# Reading a toxin-binding antibody one substitution at a time: a RelE/StbE-family example

The surface covered here mixes greasy and charged ground. A loop rich in proline, glycine and tryptophan runs beside strands carrying basic side chains, and a helix near the C-terminus adds a phenylalanine. It belongs to a type II toxin-antitoxin mRNA interferase toxin of the RelE/StbE family from Pseudomonas gingeri. The binder is an antibody Fv, and its heavy chain does most of the touching.

Nothing here was measured in a lab: the structures and the binding outcomes alike are computational predictions.

Target sequence: MLKIRITEQFALDVETQKALGQDLDRIKPIIEDLAHQRELPLYCCDNPIPGTWGRWNCKIGFDWWLLYKCDAMAGTITLERTGSVKDLFE

Starting design, heavy and light chains: VH: QVQLVQSGAEVKKPGASVKVSCKASGYKSKYFVIVWVRQAPGQGLEWMGDLDNVDGETFYSENFKGRVTMTRDTSTSTVYMELSSLRSEDTAVYYCARLTFKTHALDHWGQGTLVTVSS VL: DIQMTQSPSSLSASVGDRVTITCQASQDISNRLSWYQQKPGKAPKLLIYYADSLADGVPSRFSGSGSGQDYTLTISSLQPEDFATYYCLQTYESPLTFGQGTKLEIK

Predicted structure:
């Protein structure tokens, strides 16, 4: 089981999604699957980000994405950001 | 508005080095990769390497055999590409481009920097 | 390393024609393929990403298709401004690799 870490910005992002009415119970099972190194559901479209070492983005729900970095050597996953396409990539 | 602005054209002698800058502006997120691509006169596009803008990690094309180095200055939102031990065949236009985590494609390109290597 | 084979290398066509350009990857790249247009003296411009998604501001006469190893760019009715060189790029894994290019010329 990988150790889950979060960034300060991820914590703020979660509060933003909560304030927008997103169901936090949608992201929790995805985080659990990542910690246990399970395959994510197909709708997540979990994708390695080219040109990076261990960065991924996956879909939680409608206009709701998770950015994370996997470090297999350290046995960790860092949750970096979560939110809309606009907030994360624009 | 998102822009990638590169430094101006350079003329160099064989054996010298060149350092091209690429300044990102108008992009609020730091979550992208800067990719360097070159194009020799009349030729296609050649990938040179990637720099992860989040942590500065790099991946270089083996075609340059360690002659390329990419760095960043986070305070100015600027990425640099340095090519050393220049040869005449390094004469090309050098582009920086941004790979976004949304599209996994090069959705914004700098204007290009012509580097001419001649005696 | 993933090889990208683009064809044809050049193509002559008339305004109003339907044009197709293909790229074949040496392995499955899971739709991590993008298409670019480049005019002389200009930087390339993104047309299509994820094999079939149209980039913002790109005319609807451009479309992409394909999966696995085989991908196609189609221009449904060629316009005068479409005469350019076209490239595909795989972004499935580094090293990122371009196709060799297809020069589209006026007949």
């Amino acid at each position: 089981m990988l150790k889950i870490r979060i960034t300060e910005q991820f914590a703020l992002d979660v509060e933003t999604q909560k304030a927008l009415g997103q169901d936090l119970d949608r992201i929790k099972p995805i985080i659990e699957d990542l910690a246990h190194q399970r395959e994510l559901p197909l709708y997540c479209c979990d994708n390695p980000i080219p040109g990076t070492w261990g960065r991924w983005n996956c879909k939680i729900g409608f206009d709701w994405w998770l950015l994370y970095k996997c470090d297999a050597m350290a046995g960790t996953i860092t949750l970096e950001r979560t939110g809309s396409v606009k907030d994360l990539f624009e | 508005q998102v822009q990638l602005v590169q430094s101006g054209a350079e003329v160099k002698k064989p054996g010298a080095s060149v350092k091209v800058s690429c300044k990102a502006s108008g992009y609020k997120s730091k979550y992208f990769v800067i990719v360097w691509v070159r194009q020799a006169p009349g030729q296609g596009l050649e990938w040179m390497g990637d720099l992860d803008n989040v942590d500065g990690e790099t991946f270089y094309s083996e075609n340059f055999k360690g002659r390329v180095t990419m760095t960043r200055d986070t305070s100015t939102s600027t990425v640099y590409m340095e090519l050393s031990s220049l040869r005449s065949e390094d004469t090309a236009v050098y582009y920086c481009a941004r790979l976004t985590f949304k599209t996994h494609a090069l959705d914004h390109w700098g204007q290009g920097t012509l580097v001419t290597v001649s005696s | 390393d993933i090889q990208m084979t683009q064809s044809p290398s050049s193509l002559s066509a008339s305004v109003g024609d339907r044009v197709t350009i293909t790229c074949q990857a040496s392995q499955d790249i899971s739709n991590r393929l993008s298409w670019y247009q480049q005019k002389p003296g200009k930087a390339p411009k993104l047309l299509i990403y994820y094999a079939d998604s149209l980039a913002d501001g790109v005319p609807s006469r451009f479309s992409g298709s394909g999966s696995g190893q085989d991908y196609t760019l189609t221009i449904s009715s060629l316009q005068p401004e479409d005469f350019a060189t076209y490239y595909c790029l795989q972004t499935y894994e580094s090293p990122l690799t371009f196709g060799q290019g297809t020069k589209l010329e006026i007949k």

Residues are counted sequentially along each chain, not by an antibody scheme. "The parent" means the best design so far. Each variant was built on it and replaced it only if predicted to bind better.

## 1. Heavy-chain F101Q + light-chain R32F

In the parent, heavy-chain Phe101 (CDR-H3) packed against target Ile49, Thr52, Arg55, Leu67 and Phe89, and its backbone hydrogen-bonded to Asn57. Light-chain Arg32 (CDR-L1) packed against target Asn47 and hydrogen-bonded to it.

Relative to the parent, predicted binding deteriorated by a wide margin. The model found no trustworthy pose, so the new contacts can't be read. Glutamine is probably too polar to replace an aromatic ring among those greasy neighbours, but the two substitutions came together and their shares are unknown.

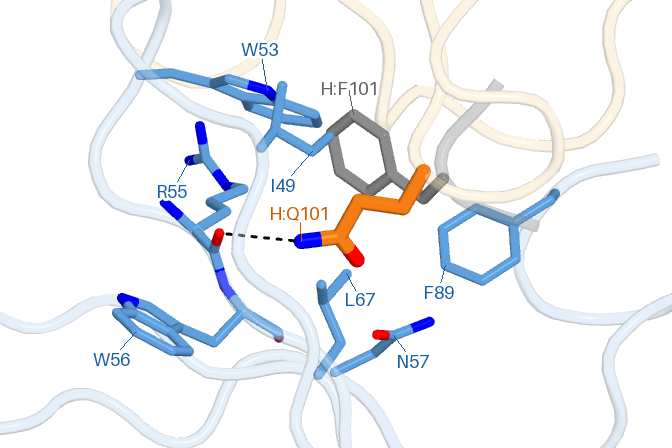
Close-up of heavy-chain F101Q, with the old side chain gray, the new one orange, and target residues including Ile49, Arg55, Leu67 and Phe89 blue. Here and below, any dashes link polar atoms that lie close in one sampled model; only those that persist from model to model count as bonds in the text.

## 2. Heavy-chain Y27E + V33I

Tyr27 (CDR-H1) had no lasting contact with the target. Val33, in the same loop, packed on target Gly51.

Swapped into the parent, the pair was predicted to impair binding severely. Again no reliable pose emerged. One substitution added a charge and the other added bulk beside a glycine. Either could have hurt, and nothing here separates them.

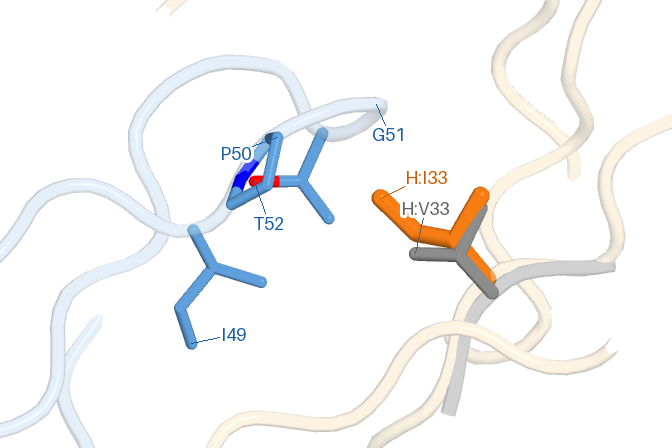
Close-up of heavy-chain V33I laid onto the parent's pose, with target Ile49, Pro50, Gly51 and Thr52.

## 3. Heavy-chain Y31R

Tyr31 (CDR-H1) packed on target Leu67 and Arg81.

With Y31R, this binder was expected to grip the target far worse. The complex could not be placed with confidence. The likely problem is the loss of the aromatic ring, perhaps made worse by a positive charge arriving near target Arg81.

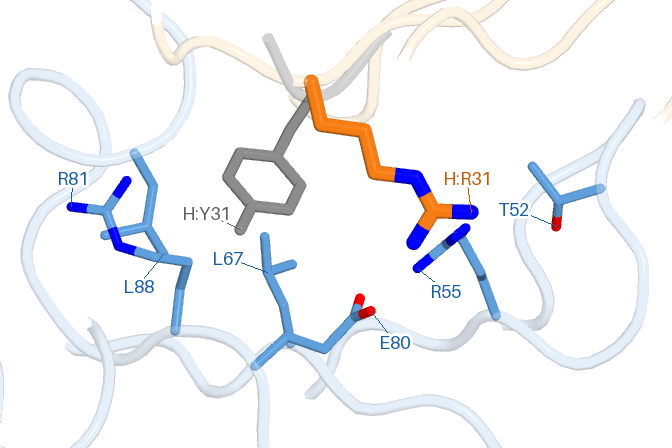
Close-up of heavy-chain Y31R laid onto the parent's pose, with target residues including Leu67, Glu80 and Arg81.

## 4. Heavy-chain D52N

Asp52 (CDR-H2) packed on target Thr52 and Arg55, and formed a salt bridge with Arg55.

Predicted binding went sharply down. There was no dependable pose to inspect, but the chemistry is suggestive: asparagine is nearly the same size as aspartate yet uncharged, so it cannot form that salt bridge.

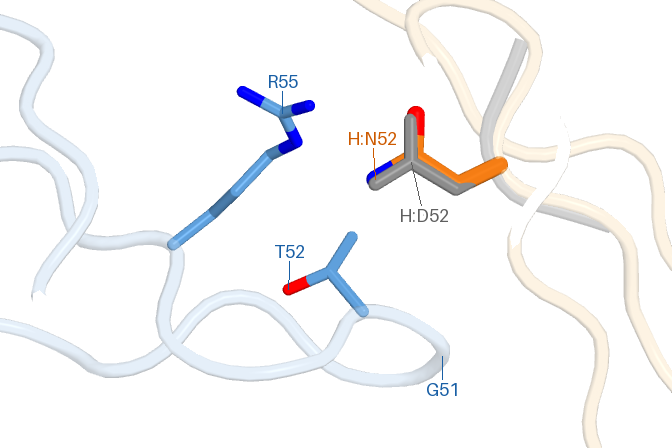
Close-up of heavy-chain D52N laid onto the parent's pose, with target Gly51, Thr52 and Arg55.

## 5. Heavy-chain E57D + K102Y

Glu57 (CDR-H2) packed on target Trp53 and formed a salt bridge with Lys69. Lys102 (CDR-H3) lay against target Val85 and Phe89.

As far as binding the target went, the pair was predicted to be beneficial, a clear gain, and this variant became the parent. Asp57 stayed on Trp53 but lost the Lys69 salt bridge. Tyr102 kept both of lysine's contacts and added Trp65. Elsewhere, heavy-chain Phe59 gained Thr52, while heavy-chain His104 lost its packing on Asn47 and light-chain Thr91 lost Pro50. An aromatic ring plausibly suits the Trp65 and Phe89 neighbourhood, though the pair was not split.

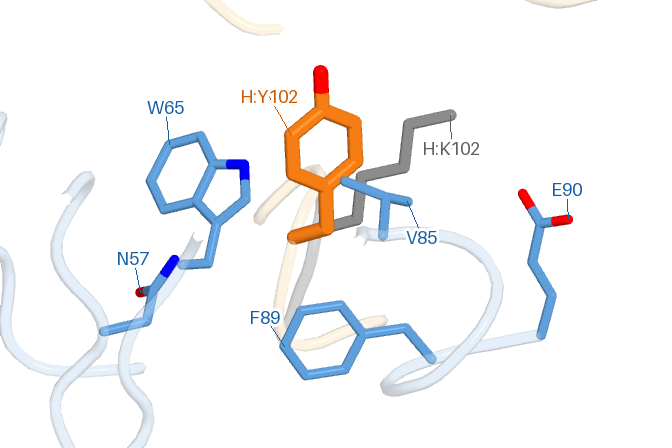
Close-up of heavy-chain K102Y, with target residues including Trp65, Val85 and Phe89.

## 6. Heavy-chain H104Q + light-chain S94Y

His104 (CDR-H3) packed on target Ile49 and Pro50 and hydrogen-bonded to Asn57. Light-chain Ser94 (CDR-L3) only grazed target Gly51.

Relative to the parent, predicted binding deteriorated greatly. Gln104 kept only Pro50. Tyr94 packed on Pro50 and hydrogen-bonded to the backbone of Gly51, and heavy-chain Asp57 gained a salt bridge with Lys69. Against that, Phe101 lost its backbone hydrogen bond to Asn57, and Phe59 let go of Gly51 and Thr52. The new contacts apparently didn't compensate, and the contacts can't say which substitution was to blame.

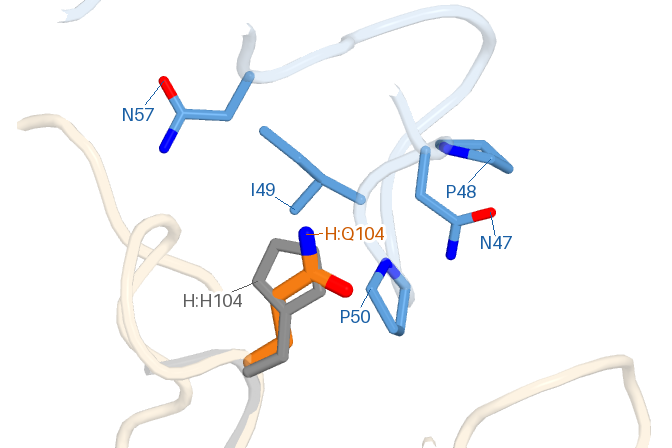
Close-up of heavy-chain H104Q, with target residues including Ile49, Pro50 and Asn57.

## 7. Heavy-chain Y31E

In this parent, Tyr31 packed on target Leu67, Arg81 and Phe89.

Swapped into the parent, Y31E was predicted to impair binding, though less drastically than Y31R had. Glu31 still touched Leu67 and Arg81 and even formed a salt bridge with Arg81, but contact with Phe89 was gone. A favourable charge seemingly did not make up for the missing ring.

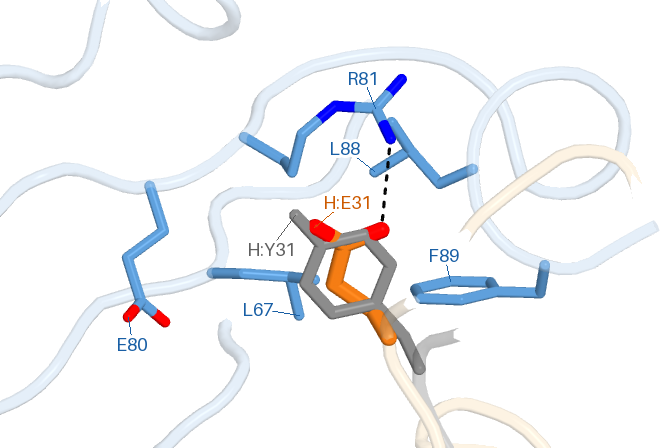
Close-up of heavy-chain Y31E, with target residues including Leu67, Arg81 and Phe89.

## 8. Heavy-chain Y31D + D55A

Tyr31 held the same three contacts. Asp55 (CDR-H2) formed salt bridges with target Arg55 and Lys69.

With both substitutions, the binder was predicted to grip the target far worse, and its placement was too uncertain to yield contacts. The variant gave up an aromatic ring and a negative charge facing two basic residues. Both losses plausibly mattered, in unknown proportion.

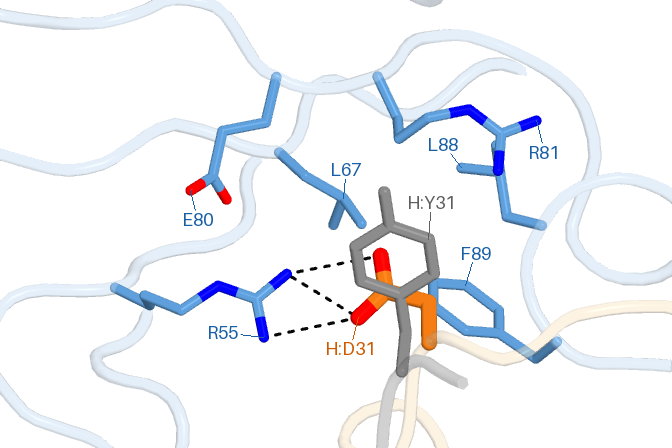
Close-up of heavy-chain Y31D, with target residues including Leu67, Arg81 and Phe89.

## 9. Heavy-chain F59M + L99P

Phe59 (CDR-H2) packed on target Gly51, Thr52 and Trp53. Leu99 (CDR-H3) packed on Pro50.

Predicted binding went down steeply. Met59 kept only Trp53, and Pro99 had no stable contact. Heavy-chain Lys28 and Ser29 gained backbone hydrogen bonds with Glu90, but Val33 lost Gly51 and Asp57 lost Trp53. Weaker packing along the target loop is a reasonable explanation, with the blame unassigned between the two.

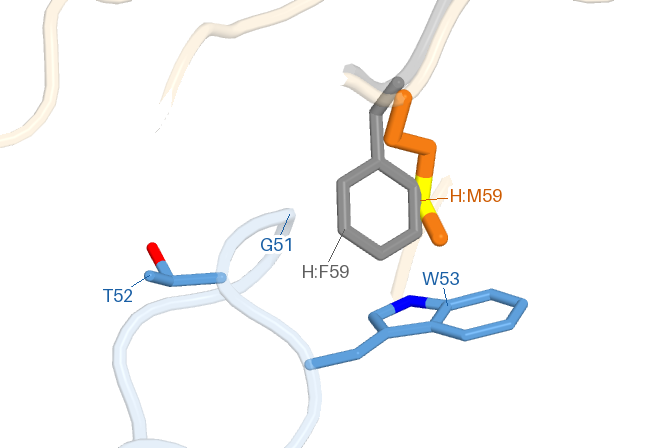
Close-up of heavy-chain F59M, with target Gly51, Thr52 and Trp53.

## 10. Heavy-chain L99Y + Y102R

Leu99 packed on target Pro50, and Tyr102 on Trp65, Val85 and Phe89.

As far as binding the target went, the pair was predicted to be strongly detrimental. No pose was credible enough to interpret. Arginine removes the ring at 102 and tyrosine is bulkier than leucine at 99, so either could have contributed.

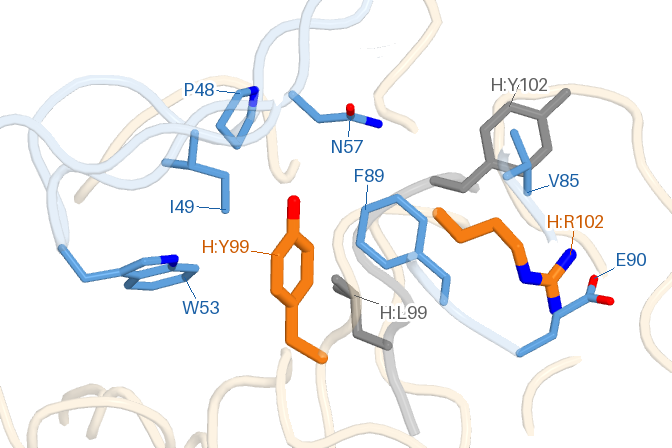
Close-up of heavy-chain L99Y + Y102R, with target residues including Ile49, Trp53, Val85 and Phe89.

## 11. Heavy-chain F101Y

Phe101 still packed on target Ile49, Thr52, Arg55, Leu67 and Phe89, with its backbone bonded to Asn57.

Relative to the parent, predicted binding was essentially unchanged, so the parent stayed. Tyr101 kept all five packing contacts but lost the backbone hydrogen bond. His104 regained Asn47, while Asp52 lost its packing on Arg55. Keeping an aromatic ring probably explains the tolerance.

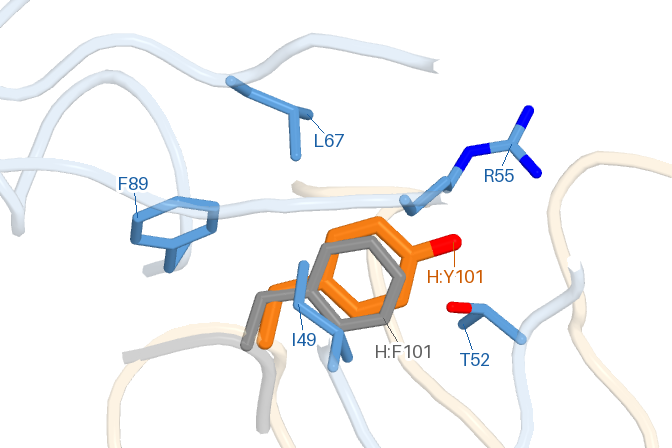
Close-up of heavy-chain F101Y, with target Ile49, Thr52, Arg55, Leu67 and Phe89.

## 12. Heavy-chain D52Y

Asp52 was packing on target Thr52 and Arg55 and holding its salt bridge with Arg55.

Swapped into the parent, D52Y was predicted to impair binding badly, and the model could not settle the complex. As with asparagine, the negative charge opposite Arg55 was gone, which is the likeliest reason.

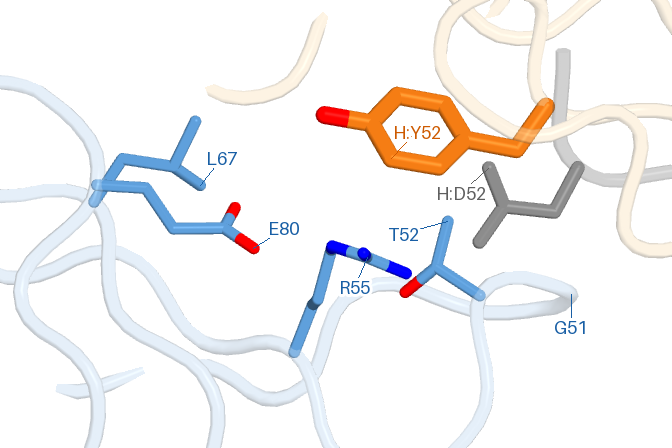
Close-up of heavy-chain D52Y, with target residues including Thr52, Arg55 and Leu67.

## 13. Heavy-chain Y102F

Tyr102 was packing on target Trp65, Val85 and Phe89.

With Y102F, this binder was predicted to grip the target about the same, and the parent was retained. Phe102 kept all three contacts. Light-chain Thr91 picked up Pro50, while light-chain Arg32 lost its packing on Asn47. The ring seems to matter here more than tyrosine's hydroxyl.

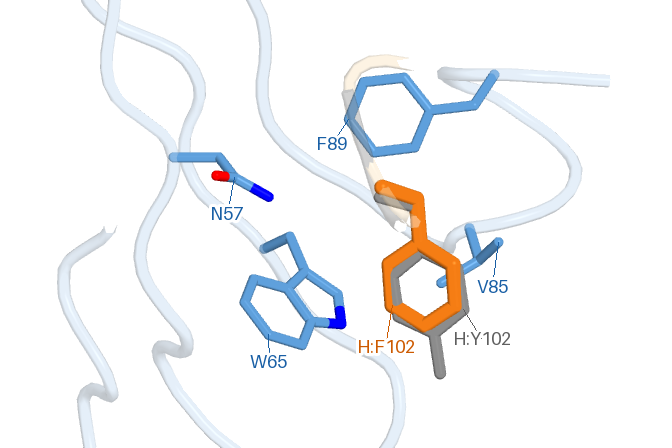
Close-up of heavy-chain Y102F, with target Asn57, Trp65, Val85 and Phe89.

## 14. Heavy-chain D57E + L99A

Asp57 packed on target Trp53, and Leu99 on Pro50.

Predicted binding went down, plainly but not catastrophically. Glu57 kept Trp53 and recovered the Lys69 salt bridge, whereas Ala99 had no steady contact. Val33 also lost Gly51, and Phe59 lost Trp53. Alanine is probably too small to replace leucine, but the pairing prevents a firm verdict on either.

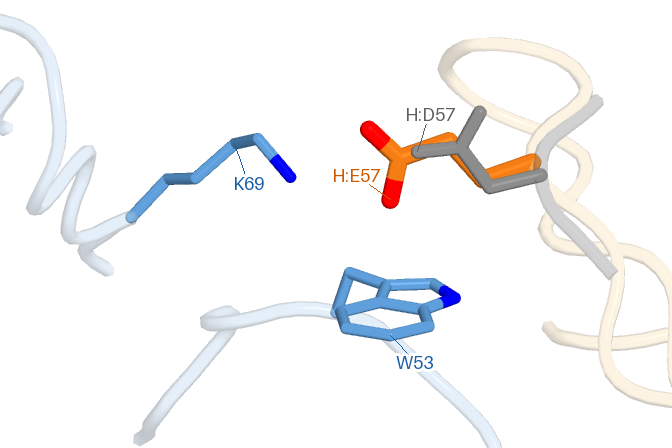
Close-up of heavy-chain D57E, with target Trp53 and Lys69.

## 15. Light-chain R32N

Light-chain Arg32 packed on target Asn47 and hydrogen-bonded to it.

As far as binding the target went, R32N was predicted to be neutral, and the parent stood. Asn32 hardly met Asn47 at all, so the shorter side chain gave up contact at little apparent cost.

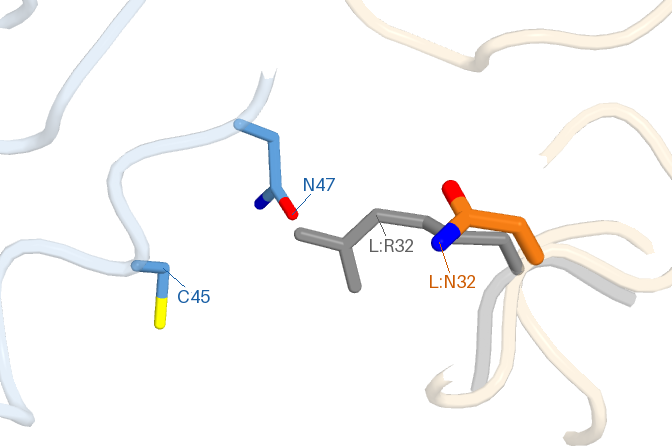
Close-up of light-chain R32N, with target Cys45 and Asn47.

## 16. Heavy-chain D52L + L99W

Asp52 held its salt bridge with target Arg55, and Leu99 packed on Pro50.

Relative to the parent, predicted binding deteriorated severely. Leu52 touched Trp53 and Arg55, and Trp99 met Ile49 instead of Pro50. Heavy-chain Val33 and Asp50 both lost Gly51. Leucine cannot form the salt bridge, a likely part of the damage, although the change at 99 may share it.

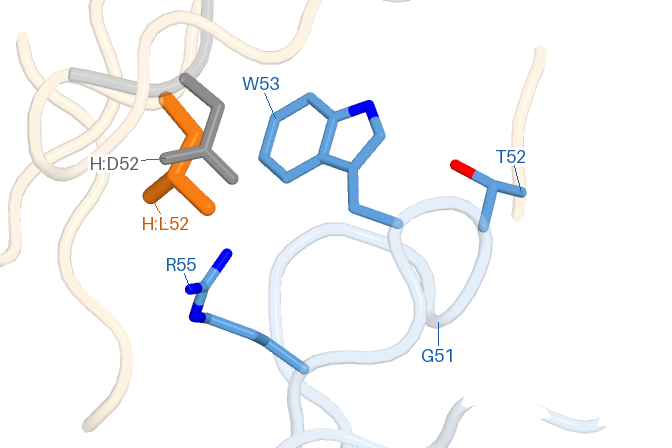
Close-up of heavy-chain D52L, with target Gly51, Thr52, Trp53 and Arg55.

## 17. Heavy-chain T100N

Thr100 (CDR-H3) had no lasting contact with the target.

Swapped into the parent, T100N was predicted to boost binding by a large margin, and it became the new parent. The Asn100 side chain hydrogen-bonded to the backbone of target Phe89. Tyr31 gained Glu80 but lost Phe89, Ser29 also lost Phe89, and His104 lost Ile49. The new polar contact is the natural explanation, since the other changes were mostly losses.

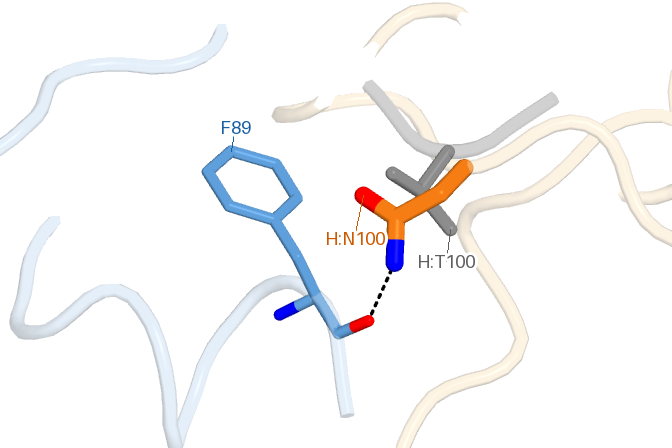
Close-up of heavy-chain T100N, with target Phe89.

## The best design overall

That was the last variant, and it was the best. It carries heavy-chain E57D, K102Y and T100N, and was predicted to bind far better than the starting design.

Final design, heavy and light chains: VH: QVQLVQSGAEVKKPGASVKVSCKASGYKSKYFVIVWVRQAPGQGLEWMGDLDNVDGDTFYSENFKGRVTMTRDTSTSTVYMELSSLRSEDTAVYYCARLNFYTHALDHWGQGTLVTVSS VL: DIQMTQSPSSLSASVGDRVTITCQASQDISNRLSWYQQKPGKAPKLLIYYADSLADGVPSRFSGSGSGQDYTLTISSLQPEDFATYYCLQTYESPLTFGQGTKLEIK

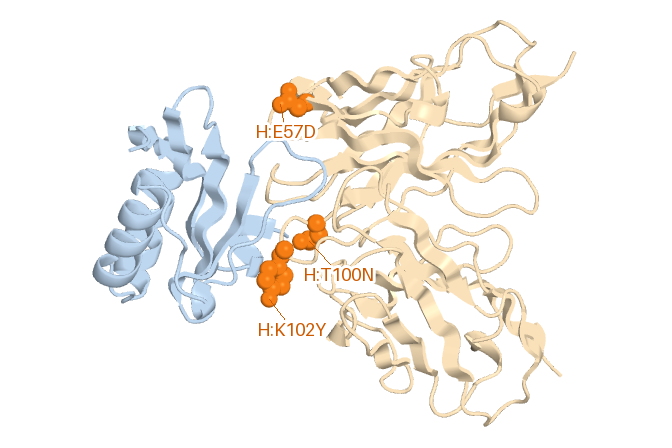
The whole final complex, with the target pale blue, the binder pale orange, and the side chains that differ from the start shown as orange spheres.

## What this target wants from a binder

The predictions favor a heavy-chain-led interface. At 52, keep aspartate facing target Arg55: asparagine and tyrosine each failed alone, and leucine failed in a pair. Asp55, which meets Arg55 and Lys69, looks worth keeping too, though its only test was shared.

Keep aromatic rings at 31, 101 and 102. Tyrosine at 31 outperformed arginine and glutamate in single tests. At 101, phenylalanine and tyrosine were interchangeable, as they were at 102. Avoid polar or charged replacements there, with the caution that glutamine at 101 and arginine at 102 were tested only in pairs.

At 99, leucine against target Pro50 is the safe choice: proline, tyrosine, alanine and tryptophan all sat in losing variants, but never alone. Phe59 and His104 deserve similar, equally tentative, protection. At 57, aspartate and glutamate remain unresolved.

At 100, favor asparagine, whose side chain can reach the backbone of Phe89. Light-chain 32 appears more forgiving, since asparagine cost nothing noticeable.